Nanobody design against the molybdopterin synthase subunit MoaD

The nanobody covered a patch of Methanothrix MoaD, a molybdopterin synthase subunit, where a beta strand lies beside a helix. This surface offered exposed strand backbone, a cluster of hydrophobic side chains and several glutamates. All structures and binding effects described here came from computational prediction, and none was measured in a laboratory.

Target sequence: MRIKIRAFASFREILGKEMMVEIESGSNVSDLINHLCEIKPDLRRALYSDTGELRDYFIIMLNRRRLNMPEDLGAALSDNDEVAIFPPVAGG

Starting nanobody: QVQLVESGGGVVQAGGSLRLSCAASGSGWDVIGMAWYRQAPGNVRRLVAAINTEDDETNYEDSVRGRFTISRDNAENTVSLQMNSLKPEDTAIYYCNVASRHRETGIIKFSWGQGTQVTVSS

In silico complex, binder last:
Amino acid sequence: MRIKIRAFASFREILGKEMMVEIESGSNVSDLINHLCEIKPDLRRALYSDTGELRDYFIIMLNRRRLNMPEDLGAALSDNDEVAIFPPVAGG
Amino acid sequence: QVQLVESGGGVVQAGGSLRLSCAASGSGWDVIGMAWYRQAPGNVRRLVAAINTEDDETNYEDSVRGRFTISRDNAENTVSLQMNSLKPEDTAIYYCNVASRHRETGIIKFSWGQGTQVTVSS
Repeated sequence: MRIKIRAFASFREILGKEMMVEIESGSNVSDLINHLCEIKPDLRRALYSDTGELRDYFIIMLNRRRLNMPEDLGAALSDNDEVAIFPPVAGG
Repeated sequence: QVQLVESGGGVVQAGGSLRLSCAASGSGWDVIGMAWYRQAPGNVRRLVAAINTEDDETNYEDSVRGRFTISRDNAENTVSLQMNSLKPEDTAIYYCNVASRHRETGIIKFSWGQGTQVTVSS
């Protein structure tokens, strides 16, 4: 299945503005994050603390709906989903 | 299409070592990342180690840092995982994964190996 990835602000320096990925059907948001860390190992330091816990200050949107982290890492992905990743912003 | 061949798994006692290997092939695709994942019984598949093909920057799961080393050979499109100081909790099916970008479309595809069992006995 194909997923569009959009990165914002500081995440653009790591991931670029936009990419299209093809991943295994049945993948979830956690699987997608792992794949992004595969192609951009520096991303892991931006997403995880020194103790290996997923940081809670960045935002993931799935089709314009903000995910509750970490509970929604198991959210299923569907073909043509759009995932956006950005740091928290004031008013935003 | 990218094809992957994995090797090197097996049974080893705690404190031992194993070396996993994965060779990738396929025309029309540029390899942009190579990684090892593992899946323990009853758990989800998790990233263990990754290497970027542009700058050889590496990333490791915290529990394996200092014990495992990922490396690659550009001439052979091969990624290896040297696994030292193995513990029973390292027991899992290990999967090679290769990220490739299509030269014409720019779409990035993630391709999986068949998996190789690693069992660490206490």

Residues are numbered sequentially along each chain, not by an antibody scheme. In the starting model, the binder's CDR3 loop ran along the target strand, with I108 making backbone hydrogen bonds to target M20 and E22, and F110 to target E22. The ring of F110 lay between target V21 and I23 on the strand and H35, E38 and I39 on the helix. CDR1, CDR2 and part of the framework also met the helix. Each trial was compared with the best design so far, called the reference, which was initially the starting nanobody.

Trial 1 made the CDR3 mutation I107T, which underperformed the reference in silico by a wide margin. The isoleucine had rested against target R2 and M20, whereas threonine only grazed them. Elsewhere, binder E57 lost its salt bridge to target R45. A shorter, more polar side chain was probably a poor partner for the methionine and the nonpolar stem of the arginine.

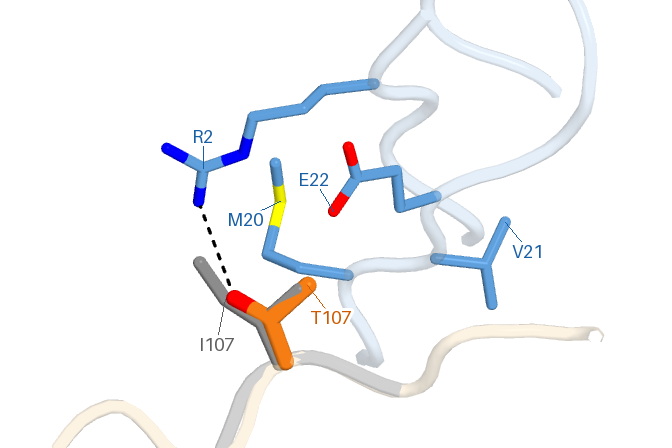
I107T beside target R2, M20, V21 and E22, with the old side chain in gray, the new one in orange and target residues in blue. Throughout, dashed lines are the polar contacts of just the one model drawn; a bond that most other predictions lack is treated as absent in the text.

Trial 2 introduced G33L in CDR1 and was predicted to stabilize the complex. Glycine had made only a glancing contact with target E38, while leucine lay against both E38 and I39. Binder A35 and A50 lost their packing against target E38, and binder N52 lost its hydrogen bond to the backbone of target I39. Filling the space beside the helix apparently outweighed these losses, and the G33L design became the reference.

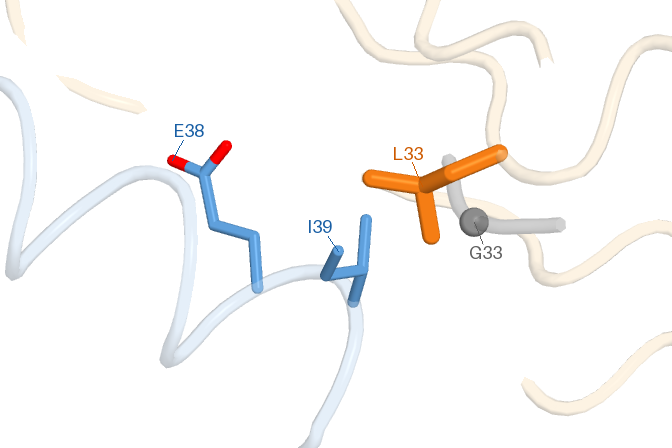
G33L with target E38 and I39.

In trial 3, L33D gave a design expected to be a much weaker binder. Where leucine had covered target E38 and I39, no contacts could be assigned to aspartate, because the nanobody could no longer be placed reliably. A likely cause was the negative charge, introduced next to a glutamate and a hydrophobic side chain.

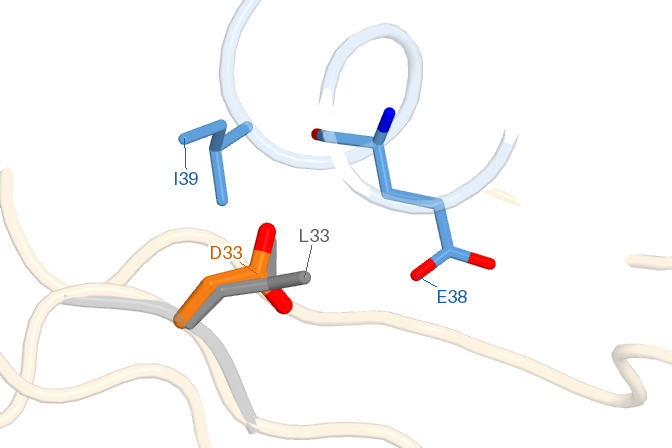
L33D overlaid on the reference pose, with target E38 and I39.

Trial 4 tested W29Y in CDR1, and predicted binding was essentially unchanged. Neither aromatic residue held a consistent contact with the target. Binder I107 picked up a contact with target V21 to no evident benefit, and the reference kept W29.

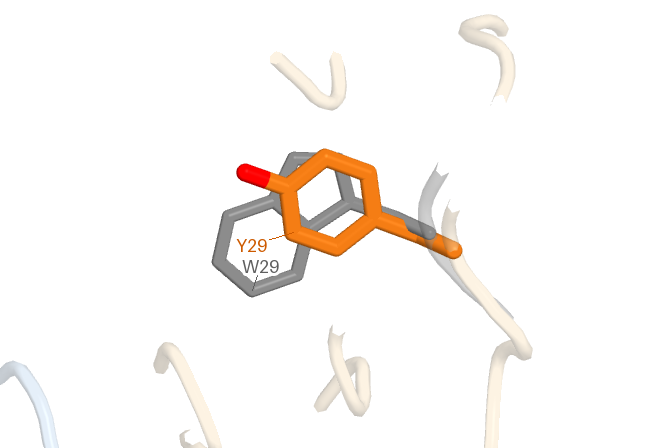
W29Y, with no target residue near enough to be drawn.

Trial 5 combined I108L and F110Y in CDR3, a pair predicted to destabilize the complex severely. In the reference, I108 touched target M19 and I39, and F110 sat among target V21, I23, H35 and I39, so both side chains linked strand to helix. The variant had no dependable binding pose. Shifting a methyl branch or adding a hydroxyl could each have disturbed a close hydrophobic fit, but their effects could not be separated.

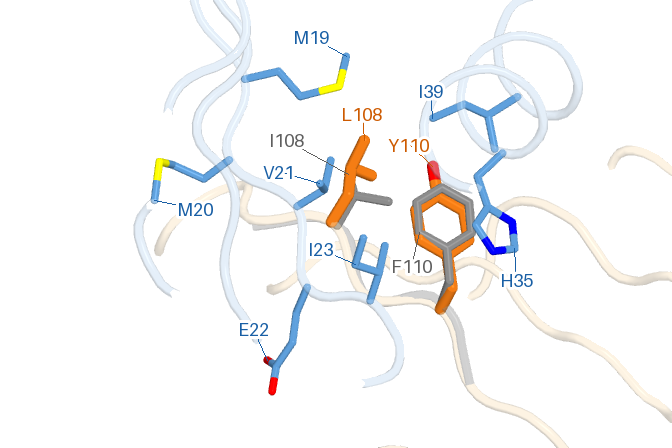
I108L and F110Y overlaid on the reference pose, with target M19 to I23, H35 and I39.

Trial 6 made the single mutation F110L and underperformed badly in silico. Leucine lay against target H35 and E38, giving up the phenylalanine's contacts with V21, I23 and I39 as well as its backbone hydrogen bonding to E22. This suggested that hydrophobicity alone was insufficient, and that the larger, flat ring was needed to reach the strand and helix together.

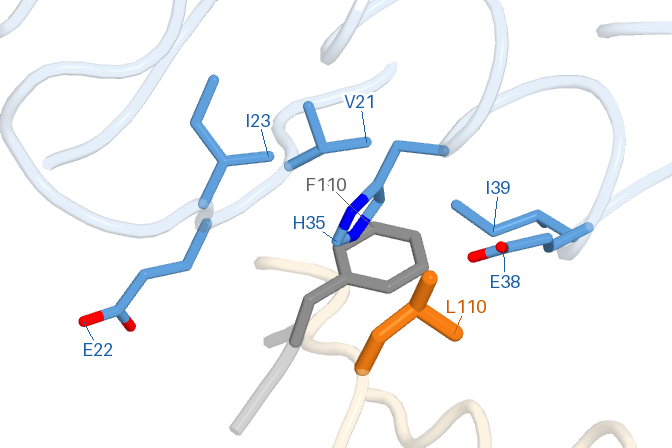
F110L among target V21, E22, I23, H35, E38 and I39.

With L33N, trial 7 performed about as well as the reference in silico. Asparagine kept the contact with target I39, though it no longer packed against E38. Position 33 therefore tolerated a polar residue of roughly leucine's size. Since asparagine and aspartate have nearly the same shape, the comparison pointed to charge as the problem with L33D. Leucine stayed in the reference.

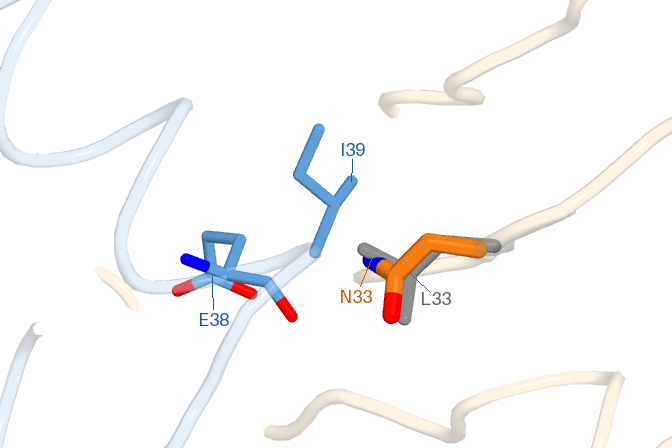
L33N next to target E38 and I39.

Trial 8 paired I32V in CDR1 with I108P in CDR3, and the result was expected to bind far more weakly. Binder I32 had only brushed target I39, whereas I108 had supplied both packing and backbone hydrogen bonds. The prediction did not settle on a bound arrangement. Proline lacks the amide hydrogen used in strand pairing, which made it the likelier culprit, although neither mutation was tested alone.

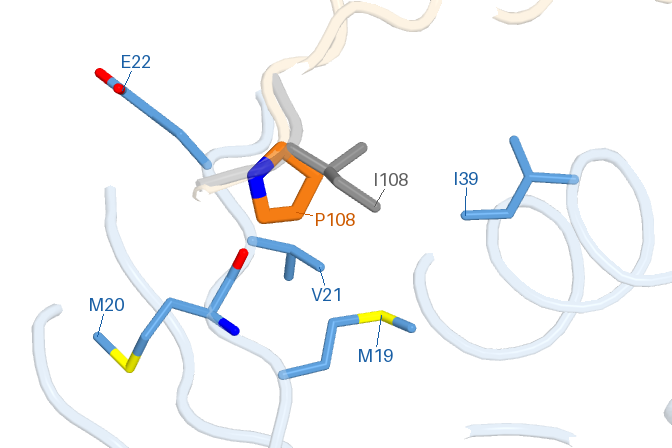
I108P superimposed on the reference pose, with target M19 to E22 and I39.

Trial 9 brought together I108L and F110T, which were predicted to destabilize the complex greatly. No trustworthy pose emerged to compare with the reference's contacts across strand and helix. Threonine is small and polar and probably could not fill the phenylalanine's place. The share owed to I108L remained unknown, since it had again been accompanied by a change at position 110.

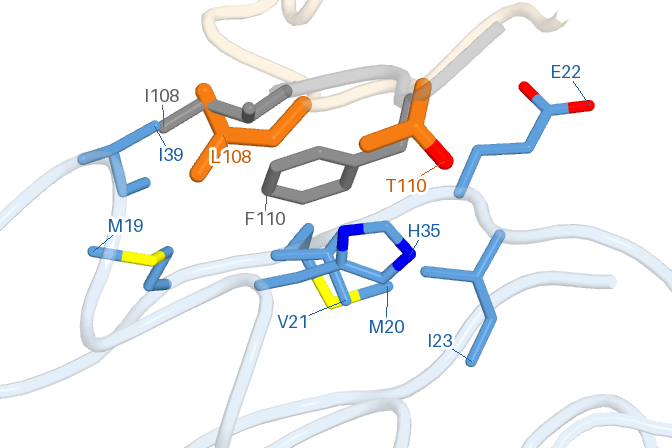
I108L and F110T superimposed on the reference pose, with target M19 to I23, H35 and I39.

Trial 10 changed CDR2 with N52L and D56G, and it outperformed the reference in silico. Binder N52 had lacked a lasting target contact since G33L, but leucine there reached target I39 and P41. Binder E57 also came to rest against P41. Position 56 made no consistent contact as either aspartate or glycine. The added hydrophobic cover on the helix was the most visible explanation, though glycine may have helped by relaxing the loop or removing a negative charge. Both mutations joined G33L in the new reference.

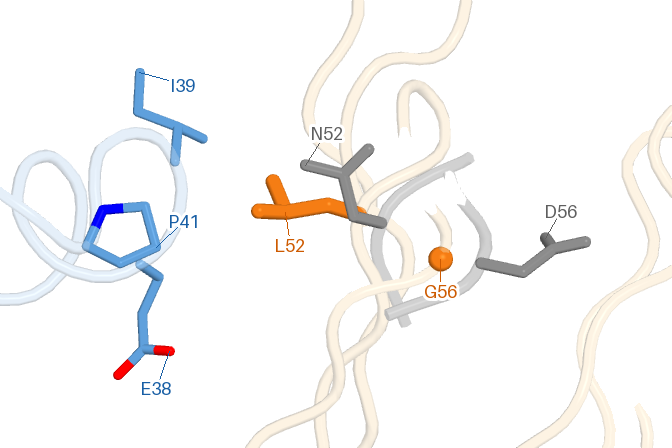
N52L and D56G with target E38, I39 and P41.

Trial 11 applied W29Y to this new reference and left the predicted stability of the complex about the same. Position 29 again formed no persistent contact with the target. Binder I107 gained contacts with target R2 and V21, but these brought no clear advantage, and the mutation was not carried forward.

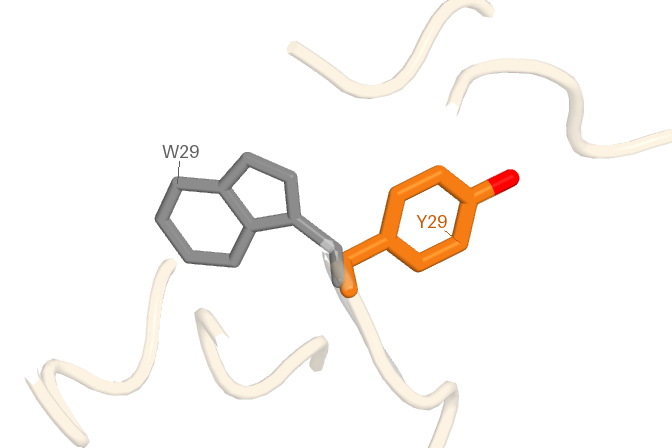
W29Y, with no target residue within drawing distance.

In trial 12, L33S and I108Q together underperformed heavily in silico. Serine touched target E38 and formed a hydrogen bond to it, while glutamine preserved the contact with target M19 and the backbone bonds to M20 and E22. Both positions, however, lost target I39. New contacts between binder A35 and target E38, and a salt bridge from binder E57 to target R45, did not compensate. Reduced burial of I39 was a plausible cause, to which either mutation could have contributed.

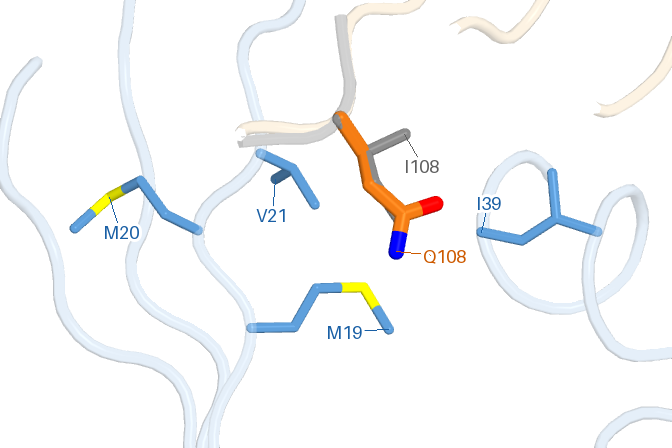
I108Q beside target M19, M20, V21 and I39.

Trial 13 joined N59V in CDR2 to F110Y and was expected to yield a much weaker binder. Binder N59 had formed a hydrogen bond with target E38, which a valine side chain cannot do, and tyrosine added a hydroxyl to a ring in a largely nonpolar site. The variant's placement was too uncertain for its contacts to be read. Both designs containing F110Y had fared poorly, casting suspicion on tyrosine without isolating its effect.

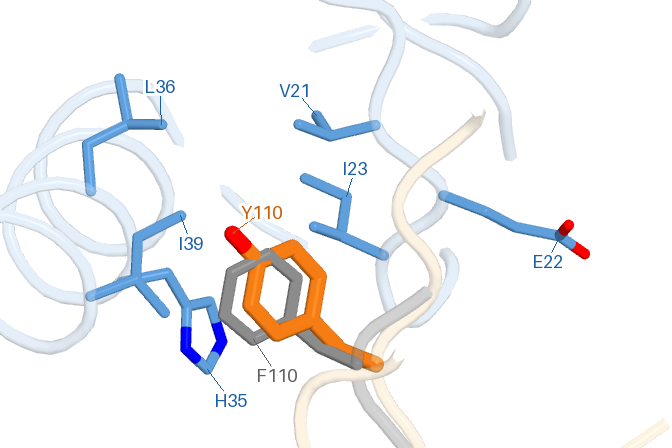
F110Y laid over the reference pose, with target V21, E22, I23, H35, L36 and I39.

Trial 14, I32R, was predicted to be strongly destabilizing. The isoleucine had made only marginal contact with target I39, so lost packing hardly explained the result, and the variant gave no reliable pose to inspect. A long, charged side chain may have been difficult to accommodate there, or may have altered the shape of CDR1.

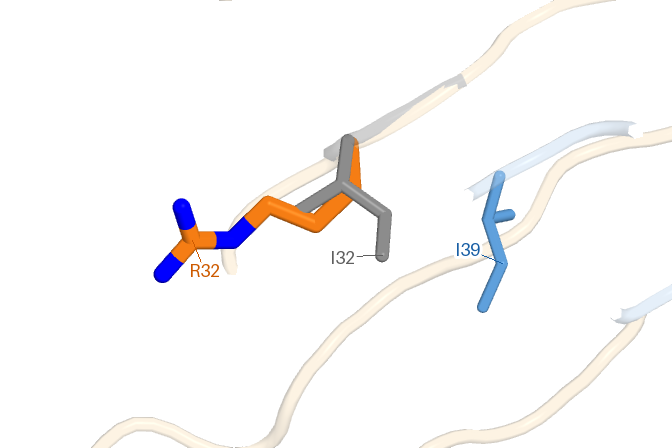
I32R laid over the reference pose, with target I39.

Trial 15 combined A50I in CDR2 with I108V, and the variant was expected to be a far weaker binder. Isoleucine at position 50 packed against target E38, which alanine had scarcely reached. Valine at 108 kept the backbone bonds to target M20 and E22 but lost the side-chain contacts with M19 and I39. Binder L47 also lost its contact with target E38, and binder L52 its contacts with target I39 and P41. Valine may have been too short, the added bulk at 50 may have displaced its neighbors, or both.

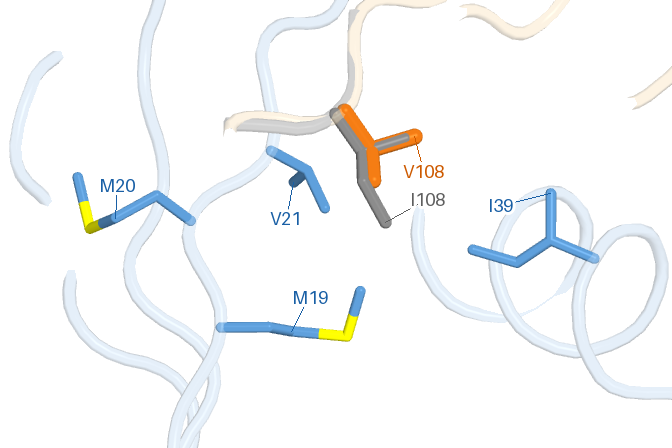
I108V with target M19, M20, V21 and I39.

Trial 16 introduced G106Q in CDR3 and roughly matched the reference in silico. Glycine and glutamine each only skimmed target M20, so the added side chain appeared to find little to engage. The reference retained glycine.

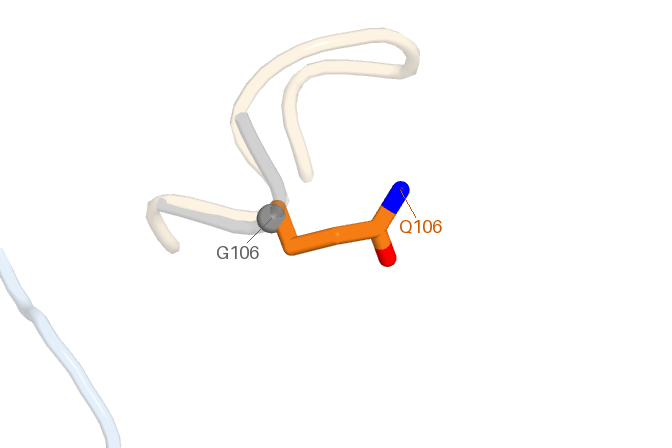
G106Q, with no target residue close enough to appear.

The best design overall was that of trial 10, which carried G33L, N52L and D56G. It was expected to be a stronger binder than the starting nanobody, and its interface was predicted with confidence.

Final nanobody: QVQLVESGGGVVQAGGSLRLSCAASGSGWDVILMAWYRQAPGNVRRLVAAILTEDGETNYEDSVRGRFTISRDNAENTVSLQMNSLKPEDTAIYYCNVASRHRETGIIKFSWGQGTQVTVSS

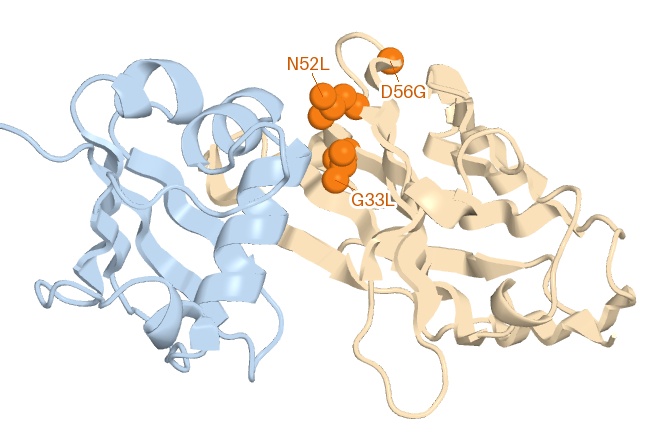
The whole final complex, with the target in pale blue, the binder in pale orange and side chains that differ from the start as orange spheres.

On this target, the predictions favored a binder that paired its CDR3 backbone with target M20 and E22 while covering the adjacent hydrophobic surface, especially I39. In CDR3 they favored phenylalanine at 110 to span strand and helix, isoleucine at 107 against target M20, and isoleucine at 108 against target M19 and I39, although 108 was only ever changed alongside another position. Over the helix, they favored an uncharged, medium-sized residue at binder position 33, either leucine or asparagine, and leucine at 52 against target I39 and P41, accompanied by glycine at 56. Around this core, the final model had a salt bridge from binder R45 to target E24, a hydrogen bond from binder N59 to target E38, and binder W112 against target E24 and H35, none of them tested in isolation.

The predictions argued against aspartate at binder position 33, arginine at 32, threonine at 107 and leucine at 110, and every paired mutation involving 108 or 110 also fared badly. The substitutions tried at 29 and 106 made little difference. Intact backbone pairing and added polar contacts were not enough to sustain predicted binding in designs that had lost packing around target I39.